The target is the ribosomal silencing factor RsfS from Clostridia: MIQTILADKKAKNIEIIDLEGKTILADRFVIATGTSVTHVKALAGEVEEMMKNNHQIMPDHIEGYHSGRWILLDYGDVVVHVFHAEERDFYSLEKLWRASRS

The starting antibody Fv, numbered sequentially along its heavy (H:) and light (L:) chains, is: VH: QVQLQETGGGLVQPGGSMKISCVTSGFVLKYSAMSWVRQSPGKGLEWVAEIKSAVLGGTTYYAPSVKGRFTVSRDDSQNMVYLQMNNLRAEDTGIYYCAQMAIGEYKLSYWGQGTTVTVSS VL: DIVLTQTPLTLPVSPGQRATISCRASQSPPGIGDSGLNWYQQKPGQPPKLLVHAGSNLASGVPARFSGSGSGTDFTLTIHPVEPEDFATYYCQQIGYDSQTFGGGTKLEIK

The two are predicted to dock like this:
Amino acid sequence: MIQTILADKKAKNIEIIDLEGKTILADRFVIATGTSVTHVKALAGEVEEMMKNNHQIMPDHIEGYHSGRWILLDYGDVVVHVFHAEERDFYSLEKLWRASRS
Amino acid sequence: QVQLQETGGGLVQPGGSMKISCVTSGFVLKYSAMSWVRQSPGKGLEWVAEIKSAVLGGTTYYAPSVKGRFTVSRDDSQNMVYLQMNNLRAEDTGIYYCAQMAIGEYKLSYWGQGTTVTVSS
Amino acid sequence: DIVLTQTPLTLPVSPGQRATISCRASQSPPGIGDSGLNWYQQKPGQPPKLLVHAGSNLASGVPARFSGSGSGTDFTLTIHPVEPEDFATYYCQQIGYDSQTFGGGTKLEIK
């Protein structure tokens, strides 16, 4: 659902990280990369718009939208991260959470 | 409005311990990194500690001058950040500020008013 | 760790003049470009206030008479024209992933 929206809007390197048992933050992260700050904002906006219009689901929180370098959409069980490539490499959420023991 | 309020400062003897707190409101704490910064009387700012957001695993980092003696922690459900200070020295005397760093940012946008820690006989 | 050296330590200026404060890093800031290089203003009895981030970006509500410039290891904060409310102490700061450093501060004083 969310990953299809991101793929249709040409997001790069879409990854899903299963977090169940590792943290209380969420059951999974959906992580994607935009090619520019404008693209990152557009990806996050499209996810928000499609989730609202097609599924009547609103995020609990949105963080980082003004910078457009790391935008977080908190849907409760799922947290969506849309990164600029530099920030994705710098923070390496995949490495952090896939290495964590459950 | 983002608000930060430090509490728990006071007088403590050298070698003693003290725990100070930062009460937060107006933002989602679990998505923020938080820093402690101190200032000696009539002197400059010195970074003390940082705790990463829950998204980054809540990992902690310390200035060399306090590493091994200080522990930063967070309770996101209570909107609290703590600094446990052990084996205190006279040079730890100062005003302690908590400051907020939002997701993906490298700046301390919001600061509390500070709480004074005095290490003296 | 990166050492930040601010010059001058004290800068006497008259209102209406230009003030220029230097921050020199012992090495280029780690991370994404200049993203962790910030400037703060502190008045007596108050916490620091963010003025400039990422070397040159003004924080919200900061007057246009403040500007940050530089890159790599050499950064400056410029105030032009200096207003009476600008007399304060100014700090540069570098934030990395696992550490932070402040400069020693520059006190802007009325001449």

Every structure and outcome here is a computed prediction, with no binding measured.

The first step is H:G57S in CDR-H2, where the glycine only grazes the target's L96 and W97 (target residues carry no prefix). Predicted binding is essentially unchanged. The serine rests against both helix residues, and H:L56 gains contact with L96, but the extra packing brings no clear benefit. The starting design remains the current lead.

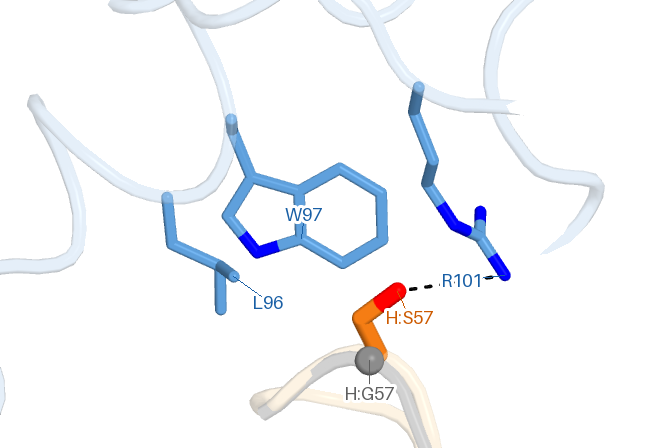
H:G57S beside L96, W97 and R101, with the old side chain gray, the new one orange and target residues blue. In every panel, a dashed line is a polar contact in that particular model; some don't hold up in repeat predictions, and the text doesn't count them.

Next, H:E105R replaces a CDR-H3 glutamate that hydrogen-bonds to H66. The modelled interface deteriorates sharply, and the edit is dropped. The antibody can no longer be placed reliably on the target. Losing the hydrogen bond and bringing a positive charge near R69 could both contribute.

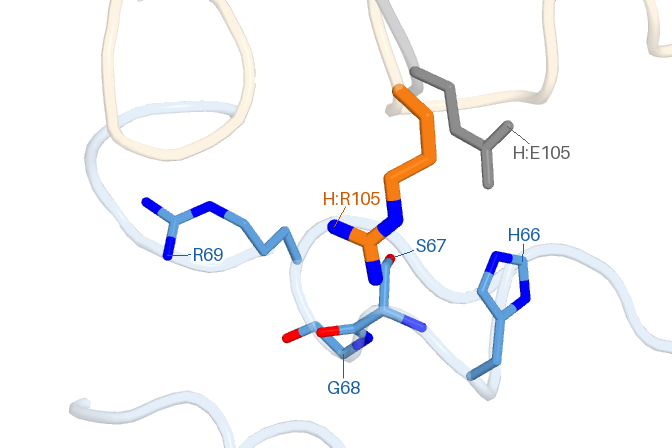
H:E105R laid onto the earlier design's pose, near H66, S67, G68 and R69.

H:V55N changes a CDR-H2 valine that nestles among F29, W70, H81 and L93 while its backbone hydrogen-bonds to W97. Predicted binding is far weaker, so valine stays. No dependable pose emerges, probably because burying an amide in this largely hydrophobic pocket strips away its water with little in return.

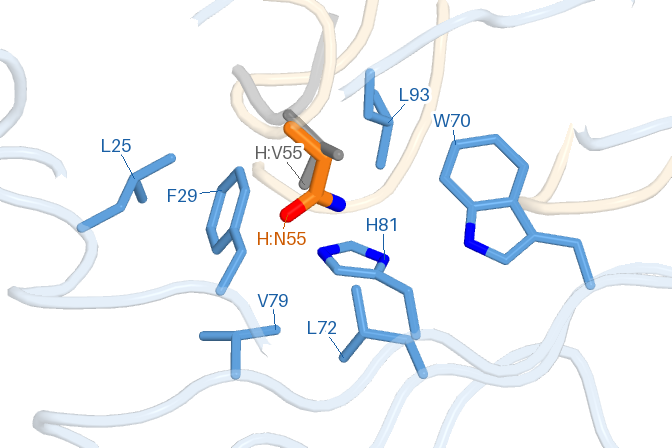
H:V55N among F29, W70, H81 and L93.

This step pairs H:Y31D with H:E105M. The CDR-H1 tyrosine lies across H61, E63, L72 and D74 and hydrogen-bonds to D74, while the glutamate bonds to H66. Together the edits make the modelled interface much worse, and neither is kept. The binder's position becomes uncertain. An aspartate between E63 and D74 would plausibly be repelled, though the two edits' effects cannot be separated.

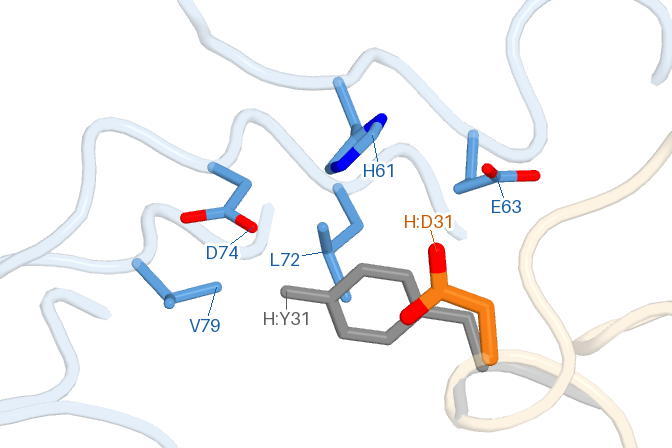
H:Y31D laid onto the earlier design's pose, near H61, E63, L72 and D74.

In CDR-L3, L:Y97R replaces a tyrosine that leans on the helix residues F90 and Y91. Predicted binding holds level, and the current lead stands. Arginine touches F90 and hydrogen-bonds to its backbone, perhaps offsetting the loss of its own contact with Y91 and that of H:Y106 with F90.

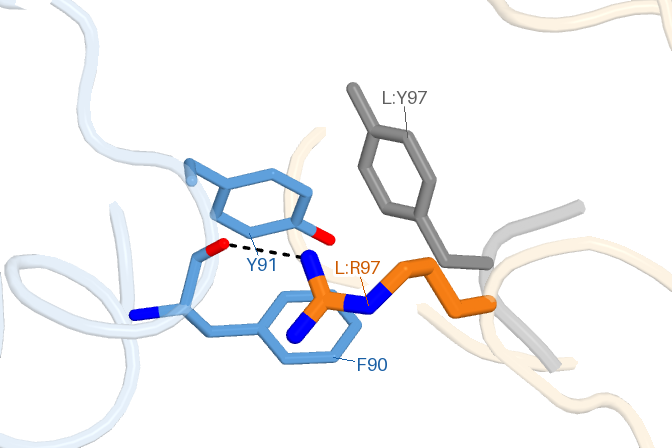
L:Y97R beside F90 and Y91.

H:V55L returns to the valine lodged among F29, W70, H81 and L93. The modelled interface is about as good as before, so valine is retained. Leucine keeps W70, H81 and the backbone bond to W97, trading F29 and L93 for L72. Taken with the asparagine result, this suggests that hydrophobic character matters more here than exact shape.

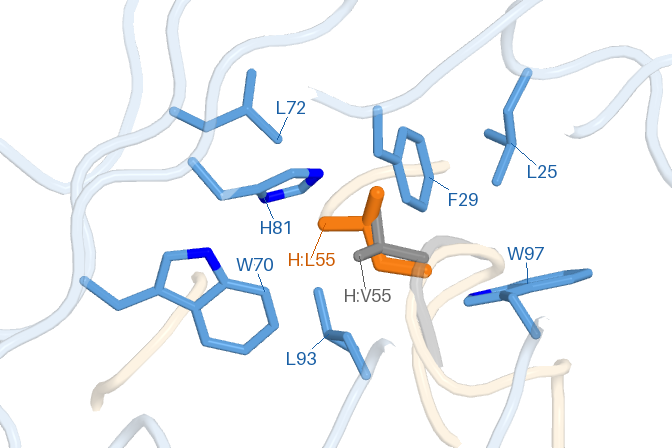
H:V55L among F29, W70, L72, H81 and L93.

Now H:L56N comes with H:E105Q. The CDR-H2 leucine contacts W70 and Y91, and the glutamate is H66's partner. Predicted binding is much weaker, and both edits are discarded. Asparagine leaves the aromatic rings for L93, which H:V55 no longer touches, and glutamine merely brushes S67. Either the lost aromatic packing or the lost hydrogen bond could be responsible.

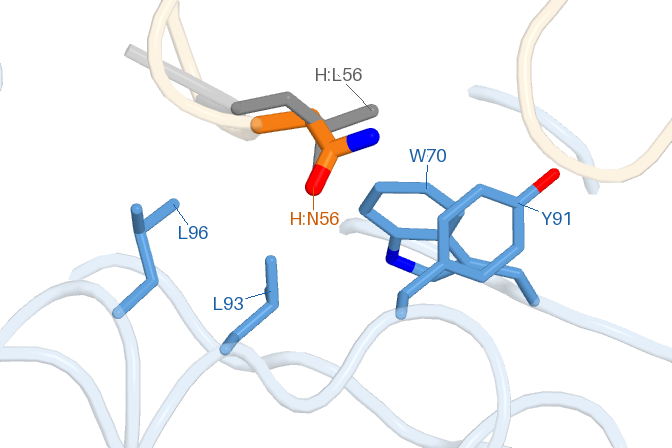
H:L56N near W70, Y91, L93 and L96.

H:Y31I alters the tyrosine that spans H61, E63, L72 and D74. A large deterioration of the modelled interface follows, and tyrosine stays. Isoleucine reaches only L72 and cannot hydrogen-bond to D74. Although new contacts form elsewhere, H:Y106 loses its packing against F90 and Y91, and H:V55 loses H81. The tyrosine therefore seems to steady the whole pose.

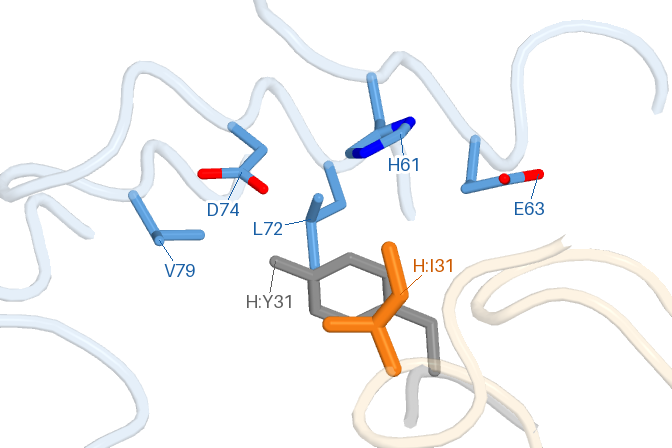
H:Y31I near H61, E63, L72 and D74.

L:G31A adds a methyl group to a CDR-L1 glycine that scarcely reaches F90. Predicted binding hardly moves, and the edit is not adopted. Alanine finds no lasting partner and H:Y106 slips off F90, with little apparent cost.

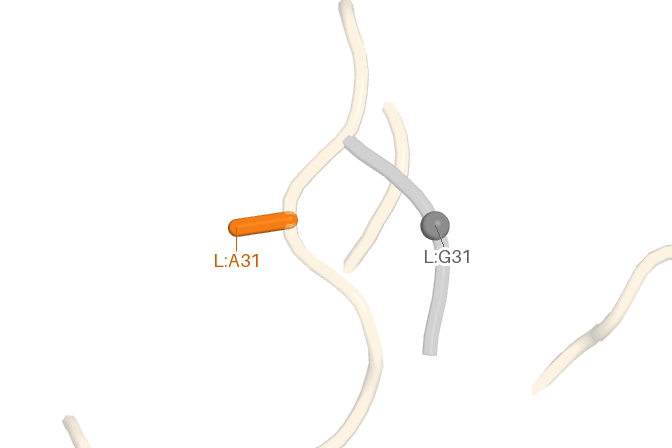
L:G31A with the old binder laid onto the new pose and no target residue close enough to draw.

The next step combines H:Y106R and L:S35R. The CDR-H3 tyrosine sits against F90 and Y91 and hydrogen-bonds to Y91, whereas the CDR-L1 serine has no consistent contact. Predicted binding is stronger, and this variant becomes the current lead. H:R106 keeps only F90. L:R35 forms a salt bridge with E87 and also lies against R69, despite their like charges. The salt bridge may outweigh that repulsion and the lost Y91 contacts, but neither edit is tested alone.

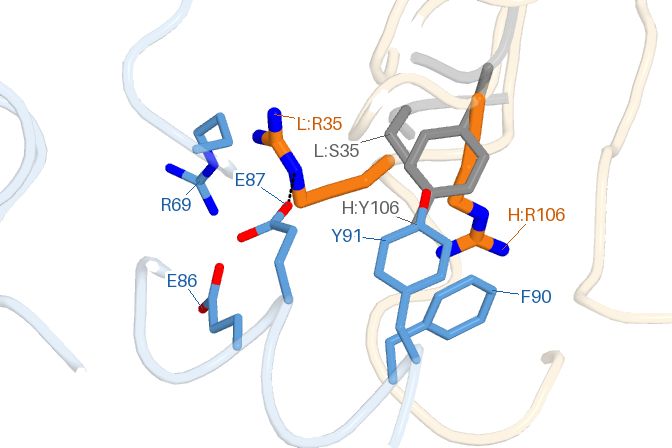
H:Y106R and L:S35R with R69, E86, E87, F90 and Y91.

On this background, L:Y97L revisits the tyrosine resting on F90 and Y91. The modelled interface neither improves nor deteriorates appreciably, so tyrosine remains. Leucine touches both rings too. Since arginine is also tolerated, this position apparently needs no aromatic ring of its own.

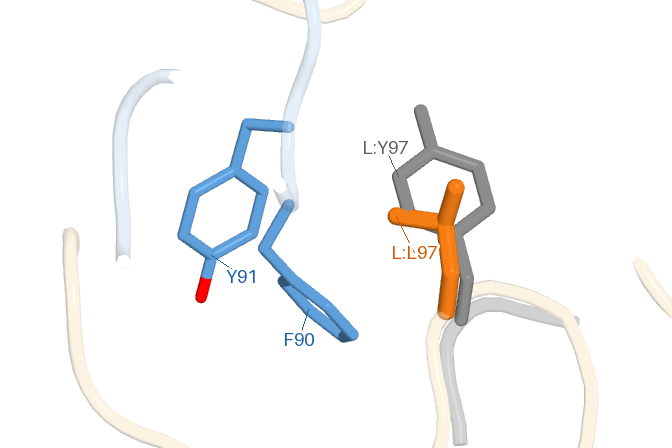
L:Y97L beside F90 and Y91.

H:G104M puts a long side chain on a CDR-H3 glycine that lightly touches R69, W70, E87 and Y91. Predicted binding is weaker, and glycine is kept. Methionine settles against E63, G64 and W70, while the neighboring H:I103 loses L72. The added bulk may compete for the surface that its neighbor already uses.

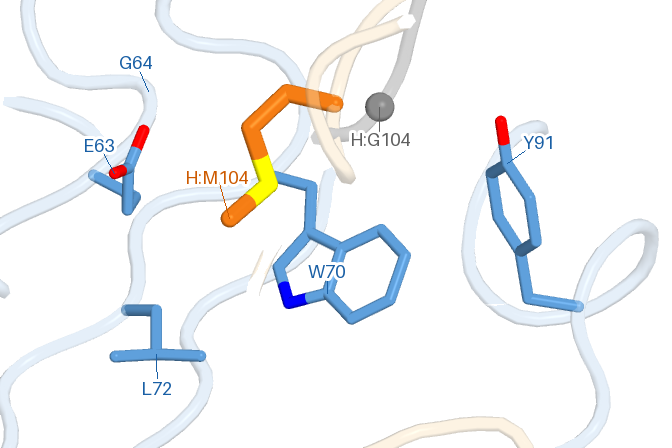
H:G104M near E63, G64, W70, L72 and Y91.

H:I103P changes that neighbor, which contacts E63, W70 and L72 on the target's sheet. Predicted binding stays much the same, leaving the current lead in place. Proline retains only E63, and the contacts do not explain why this costs so little.

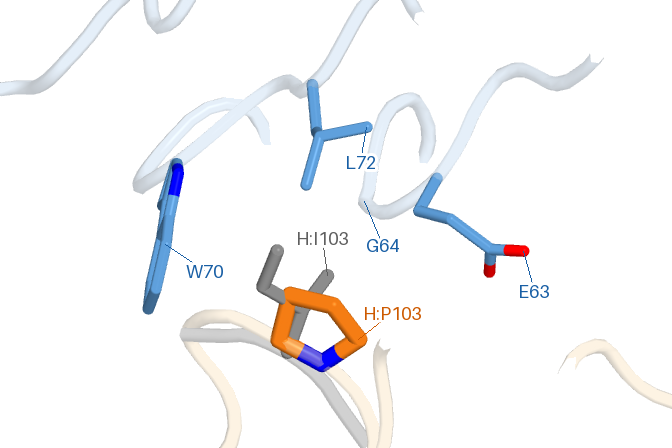
H:I103P near E63, G64, W70 and L72.

H:L56V shortens the leucine that bridges W70 and Y91. The modelled interface deteriorates severely, and the edit is rejected. Valine still touches W70 but falls short of Y91. Being hydrophobic is evidently not enough, and leucine's reach or shape probably matters.

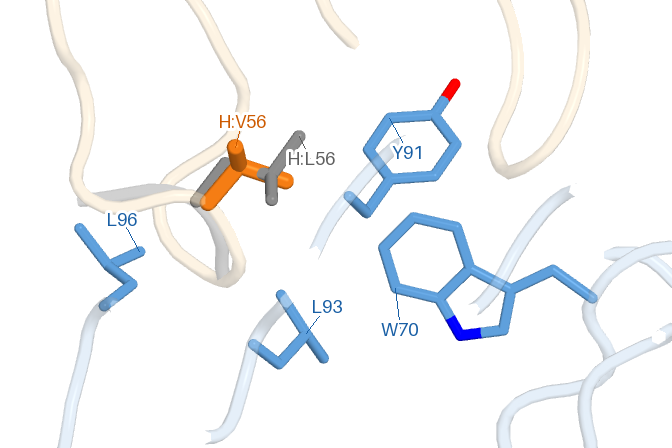
H:L56V near W70, Y91, L93 and L96.

H:Y31L and H:L56I are made together, at the tyrosine bonded to D74 and the leucine touching W70 and Y91. Predicted binding is far weaker, and neither goes forward. H:L31 still covers H61, E63 and L72 but loses D74. H:I56 keeps both aromatic partners, and L:R35 even gains a salt bridge with E86. The missing D74 bond is a plausible cause, consistent with H:Y31I, although isoleucine's branching next to the backbone, shared with valine, may also fit poorly at H:56.

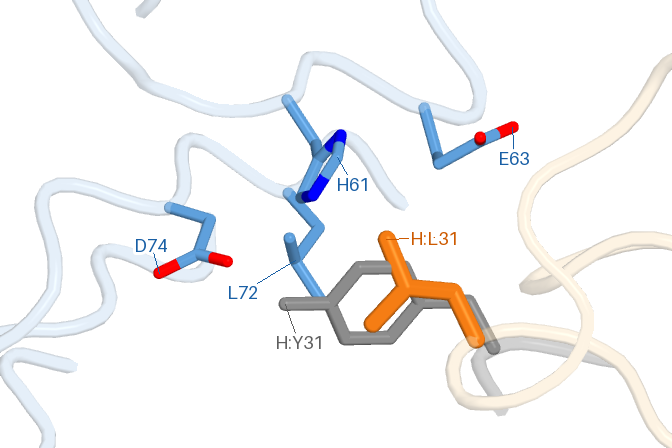
H:Y31L near H61, E63, L72 and D74.

H:I103F places an aromatic ring where isoleucine meets E63, W70 and L72. The modelled interface improves, and this variant becomes the current lead. Phenylalanine keeps all three partners and adds G64. The backbone of H:G104 now hydrogen-bonds to Y91 and L:I32 gains E87, although H:V55 loses F29. The broad ring probably covers the sheet more fully and helps seat the loop.

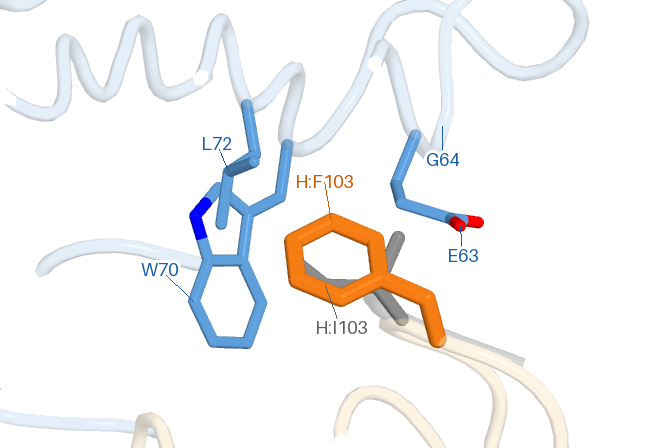
H:I103F against E63, G64, W70 and L72.

The best design overall carries H:I103F, H:Y106R and L:S35R, with stronger predicted binding than the start and a confidently modelled interface: VH: QVQLQETGGGLVQPGGSMKISCVTSGFVLKYSAMSWVRQSPGKGLEWVAEIKSAVLGGTTYYAPSVKGRFTVSRDDSQNMVYLQMNNLRAEDTGIYYCAQMAFGERKLSYWGQGTTVTVSS VL: DIVLTQTPLTLPVSPGQRATISCRASQSPPGIGDRGLNWYQQKPGQPPKLLVHAGSNLASGVPARFSGSGSGTDFTLTIHPVEPEDFATYYCQQIGYDSQTFGGGTKLEIK

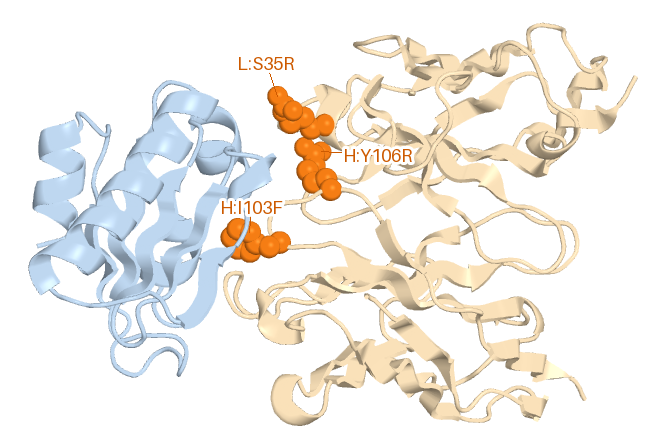
The final complex, with the target pale blue, the binder pale orange and the side chains that differ from the start as orange spheres.

The predictions favor a binder that covers the hydrophobic surface around W70, L72, Y91 and L93 and adds a few polar anchors. Tyrosine suits H:31, where it lies over H61, E63 and L72 and hydrogen-bonds to D74. H:55 needs a hydrophobic side chain, either valine or leucine, and H:56 does best with leucine spanning W70 and Y91. In CDR-H3, phenylalanine is preferred at H:103, with glycine beside it at H:104. Along the helix bearing E87 and F90, arginines at H:106 and L:35 are favored as a pair, while L:97 accepts varied side chains.

The changes to avoid are an aliphatic or acidic residue at H:31, a polar one at H:55, a shorter one at H:56, bulk at H:104 and arginine at H:105. Keeping H:E105 is prudent, since every variant that replaces it fares badly, even though its bond to H66 is not among the final design's modelled contacts.